An exposed phenylalanine on a β-strand, close to a short helix, marks this site on a pyridoxamine 5'-phosphate oxidase N-terminal domain-containing protein. The binder is a 117-residue nanobody, numbered sequentially rather than by an antibody scheme. Every structure and change in binding described here is computed, not measured.

Target sequence: MSTNMTDDQRARLVQFLEPSRIVMVATIGRDGMPQMTPNWYFFDGDRVAISTTKDRVKYRNLSRDPRMTVCIASEPMAGDYVSISGSVFISDDDSIWPTTRSIIGRYTPLENADGMIERMKDEGRVILWLTPEKVTFRN

Starting nanobody: QLQLVESGGGLVQAGGSLRLSCTASGSVLAMGWFRQGPGKEREFVAVINWRSGSTYYVDSVKGRFTISRDNAKNTLYLQMNSLKSEDTAVYYCAAQRGESGEVKTYWGKGTRVTVSS

At the outset, binder V47 and Q96 rest against that phenylalanine, target F89. Binder V103 sits between the target's helix and its strand residue I90, while binder S52 and S54 hydrogen-bond to target E133.

With V103W, the predicted interaction is severely undermined. Valine fits against target Y59, S63 and I90, with a backbone hydrogen bond to Y59. Tryptophan keeps these and also reaches target L62, P66 and F89, so lost contacts cannot explain the result; crowding may.

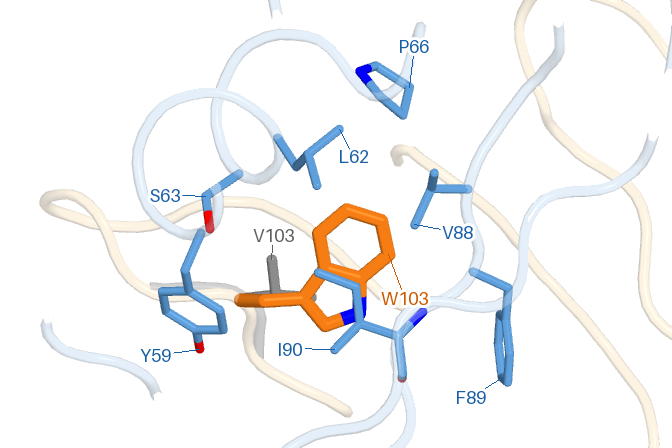
V103W near target Y59, S63, F89 and I90, with the old side chain gray, the new one orange and target residues blue. Throughout, dashed lines are the polar contacts of just the one model drawn; the text follows the consensus of the predictions, so the two can differ.

The Q96F candidate is predicted to be strongly detrimental. Glutamine lies against target F89 and hydrogen-bonds to the backbone of I90. Phenylalanine's side chain cannot make that bond, which may be why the nanobody can no longer be placed reliably.

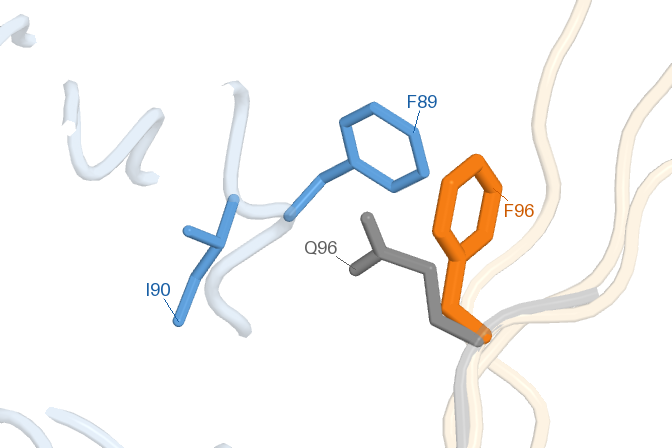
Q96F, overlaid on the earlier pose, beside target F89 and I90.

For G101V, the computed binding verdict is very unfavorable. Glycine only grazes Y59, R60 and S63 on the target helix, whereas valine leans on R60. That contact does not explain the loss, but the binder loop may need glycine's backbone freedom.

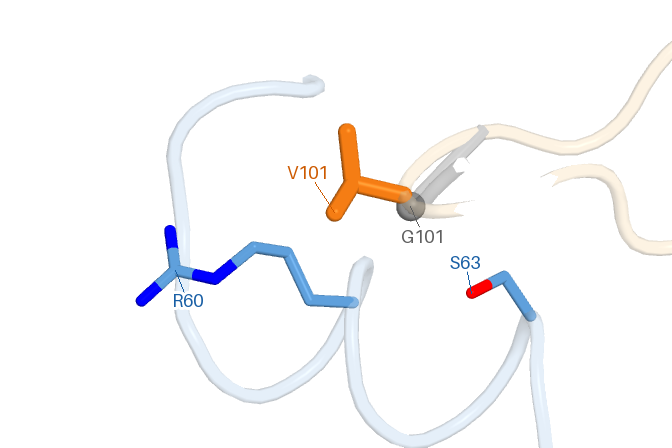
G101V with target R60 and S63.

E102W leaves the modelled interaction essentially undisturbed. Glutamate hardly reaches target Y59 and S63, and tryptophan settles against target K54 instead. The new contact brings no evident advantage, so the starting design remains the running best.

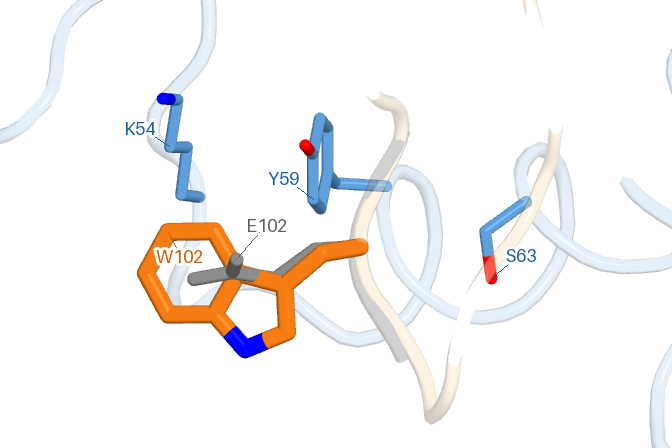
E102W near target K54, Y59 and S63.

The L29N candidate is predicted to be inconsequential. Leucine touches target S63 and P66; asparagine keeps only P66, while binder Y57 picks up target M1. A hydrophobic side chain seems dispensable here, but the substitution is not kept.

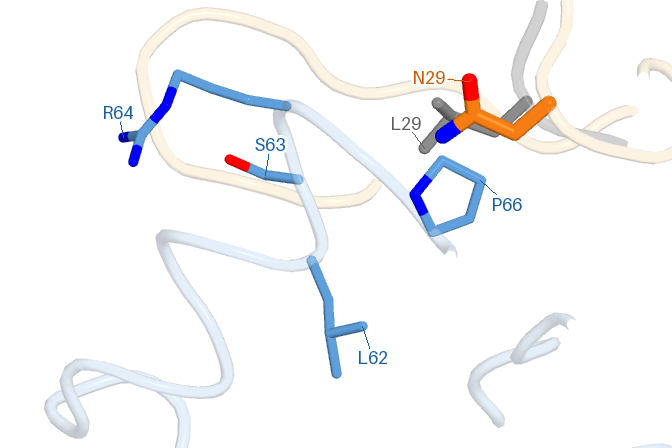
L29N beside target S63 and P66.

Looking at V103L, the predicted binding verdict is very unfavorable. Valine's seat against target Y59, S63 and I90 gives way to a complex with no dependable arrangement. Leucine is also hydrophobic, but it is longer and branches farther from the backbone, suggesting that shape matters.

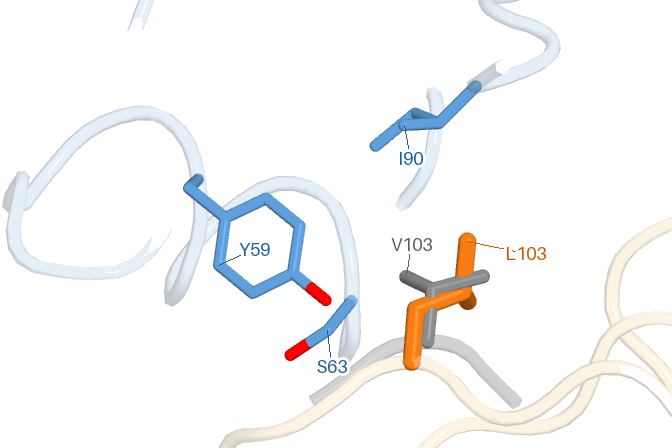
V103L with target Y59, S63 and I90.

Due to N49R, the modelled interaction is badly undermined. Asparagine rests on target strand residue S87, and with arginine the binder's placement becomes uncertain. A long, charged side chain may be hard to accommodate against this strand.

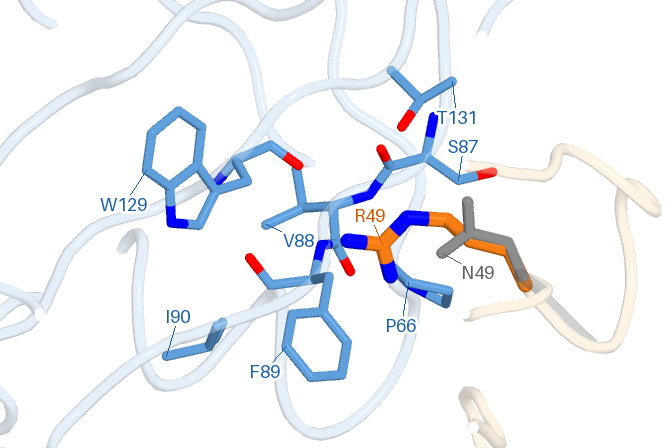
N49R, overlaid on the earlier pose, near target S87, V88 and F89.

The N49D candidate is predicted to be highly detrimental. Aspartate is about the size of the asparagine that touches target S87, yet it too yields no trustworthy pose. This points to the cost of burying a charge of either sign.

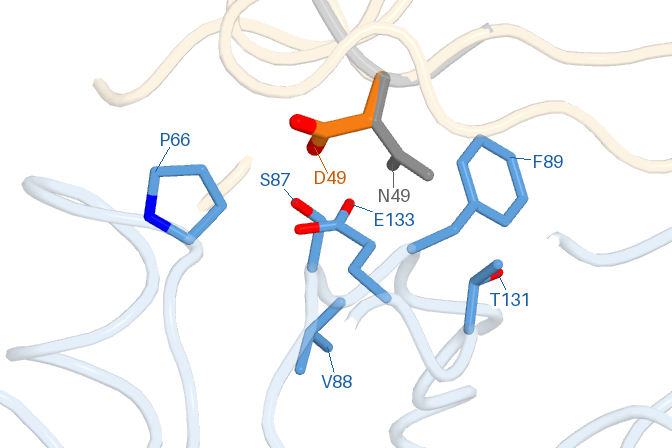
N49D, overlaid on the earlier pose, near target S87, F89 and E133.

For E102M, the computed binding verdict is favorable. Where glutamate only skims the helix, methionine lies against target K54 and Y59. Its flexible, nonpolar chain plausibly suits both the lysine's hydrocarbon stem and the tyrosine ring, whereas tryptophan engages only K54. This candidate becomes the running best.

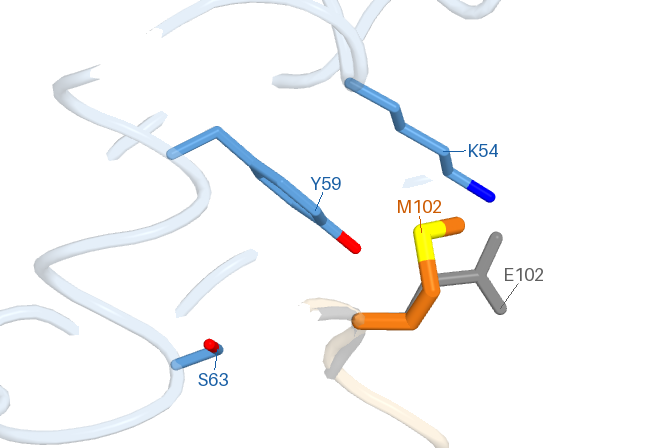
E102M beside target K54, Y59 and S63.

With S52N added, the predicted interaction is severely undermined. Serine hydrogen-bonds to target S87 and E133, but asparagine merely brushes E133 and the nanobody shifts. Binder F34, N49 and Y56 find new contacts, while binder V47 leaves target F89, binder S54 loses its bond to E133, and the salt bridge from binder K62 to target D46 breaks. Serine's short reach may help hold the original alignment.

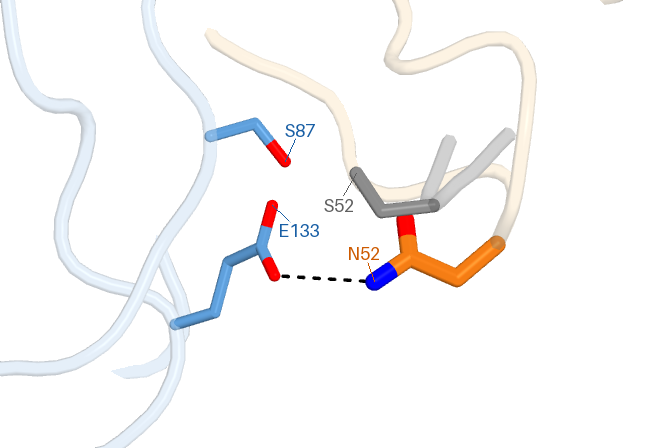
S52N with target S87 and E133.

The N49F candidate is predicted to be beneficial. Asparagine touches only target S87, while phenylalanine extends along S87, V88 and F89. Binder F34 also meets F89 and binder Y56 gains a hydrogen bond to target D46, though binder S52 gives up its bond to S87. An uncharged ring seems to suit the strand where arginine and aspartate do not. The running best is now N49F+E102M.

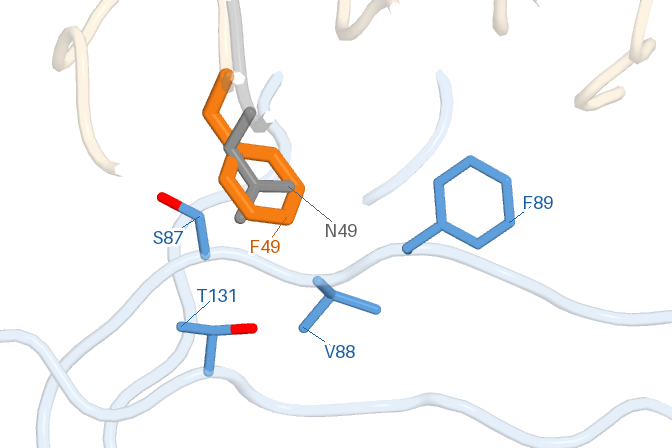
N49F alongside target S87, V88 and F89.

Looking at Q96M, the modelled binding verdict is very unfavorable. In the running best, glutamine touches target F89 and I90 and bonds to the I90 backbone; with methionine, no reliable pose emerges. Methionine is similar in length but lacks the amide, so, as with Q96F, the missing hydrogen bond is the likely cause.

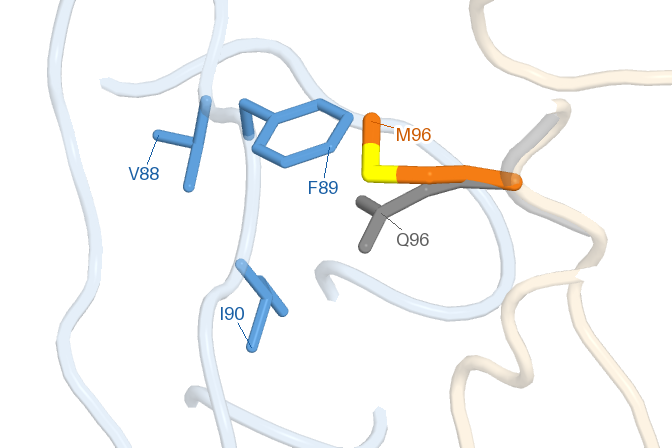
Q96M, overlaid on the earlier pose, beside target V88, F89 and I90.

Y56H leaves the predicted interaction largely undisturbed. Both rings lie against target D46 and R47, and histidine replaces the hydrogen bond to D46 with one to R47. The exchange appears even, and the running best keeps tyrosine.

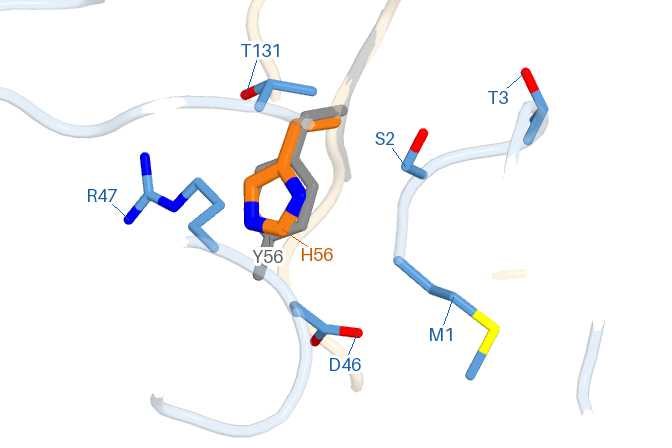
Y56H near target D46 and R47.

The V103L candidate, this time built on N49F+E102M, is predicted to be strongly detrimental. Leucine keeps the backbone hydrogen bond to target Y59 and still touches S63 and I90, but it no longer nestles against Y59. Binder Q96 also loses its packing against I90, suggesting that the longer side chain disturbs its neighbours.

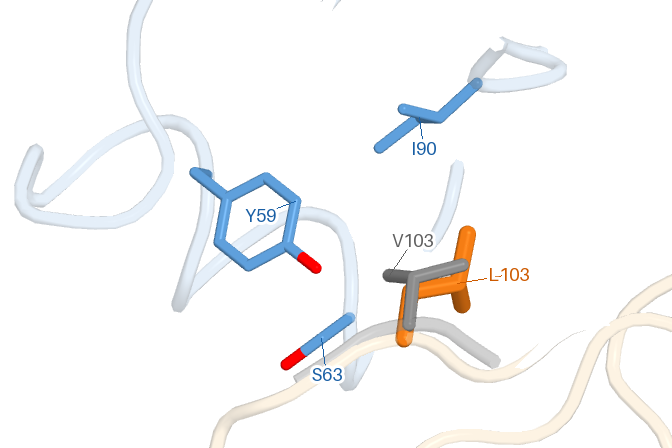
V103L among target Y59, S63 and I90.

For S52L, the computed binding verdict is unfavorable. Serine's hydrogen bond to target E133 is replaced by leucine's contact with target R67. Nonpolar contact apparently does not repay the loss of a hydroxyl paired with a carboxylate.

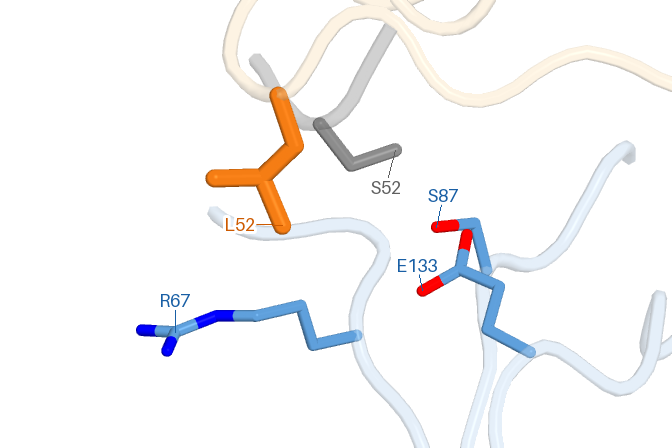
S52L with target R67, S87 and E133.

Due to V103Y, the modelled interaction is badly undermined. Tyrosine retains valine's contacts and adds a hydrogen bond to the target I90 backbone. However, binder V47 comes off target F89, binder Q96 stops packing against I90, and binder Y56 loses its bond to target D46. As with tryptophan and leucine, extra bulk seems to cost more than it brings.

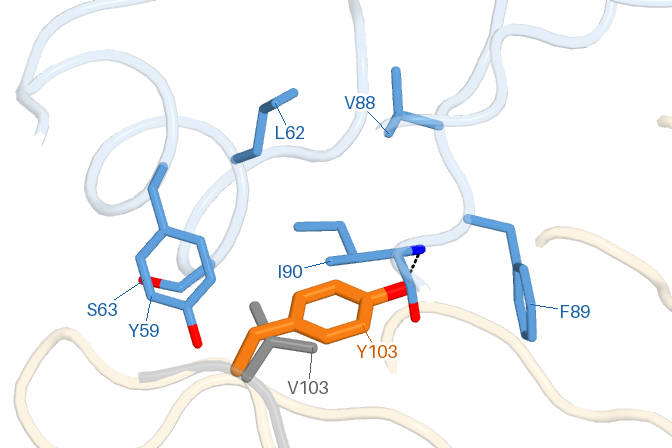
V103Y near target Y59, S63, F89 and I90.

The Y56E candidate is predicted to be highly detrimental. Tyrosine hydrogen-bonds to target D46, whereas glutamate puts a negative charge beside it while touching target R47 and T131. Binder S52 also loses its bond to target E133. Repulsion is a likely cause, consistent with histidine being tolerated.

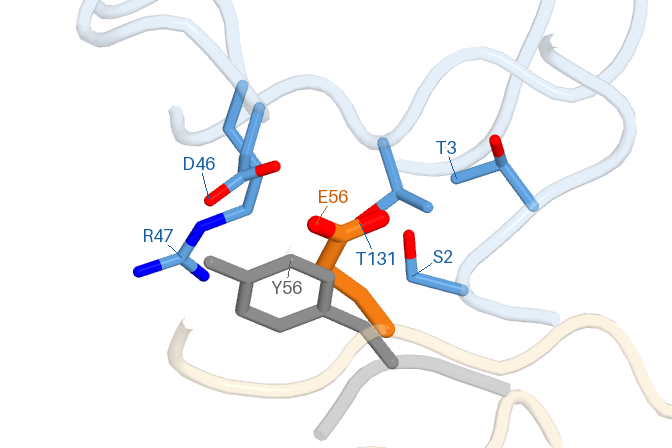
Y56E beside target D46, R47 and T131.

The best design overall is N49F+E102M, which is predicted to bind better than the start and has a confidently modelled interface.

Final nanobody: QLQLVESGGGLVQAGGSLRLSCTASGSVLAMGWFRQGPGKEREFVAVIFWRSGSTYYVDSVKGRFTISRDNAKNTLYLQMNSLKSEDTAVYYCAAQRGESGMVKTYWGKGTRVTVSS

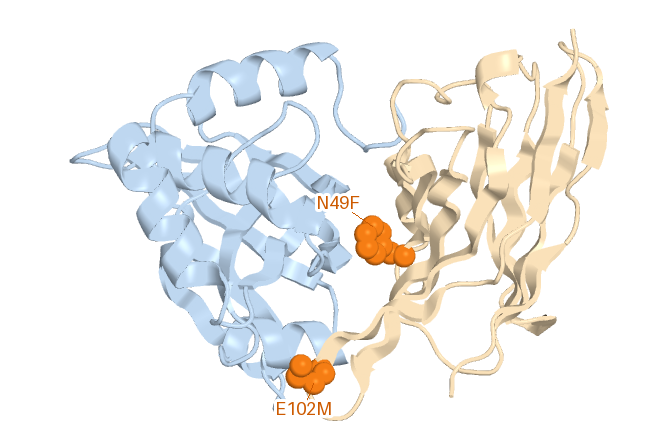
The whole final complex, with the target pale blue, the binder pale orange and the N49F and E102M side chains as orange spheres.

The predictions favor a binder that covers the target strand from S87 to I90 with uncharged, mostly nonpolar side chains. Binder F34, V47 and F49 gather on target F89, and binder Q96 adds an amide that bonds to the I90 backbone. At the helix, the preference is for glycine at binder position 101, a flexible methionine at 102 reaching target K54 and Y59, and a compact valine at 103.

The polar side of the site favors small hydroxyl side chains, with binder S52 and the unvaried S54 bonding to target E133. Binder position 56 suits a hydrogen-bonding ring, tyrosine or histidine, against target D46 and R47. Binder K62, also unvaried, pairs with D46, while binder position 29 accepts either leucine or asparagine.

On the binder, the predictions argue against a charge at 49, an acid at 56, a nonpolar replacement at 96, and larger side chains at 52, 101 or 103. Extra contacts alone are a poor guide: the predicted gains come from giving lightly engaged polar positions nonpolar side chains that fit, while leaving the closely fitted residues in place.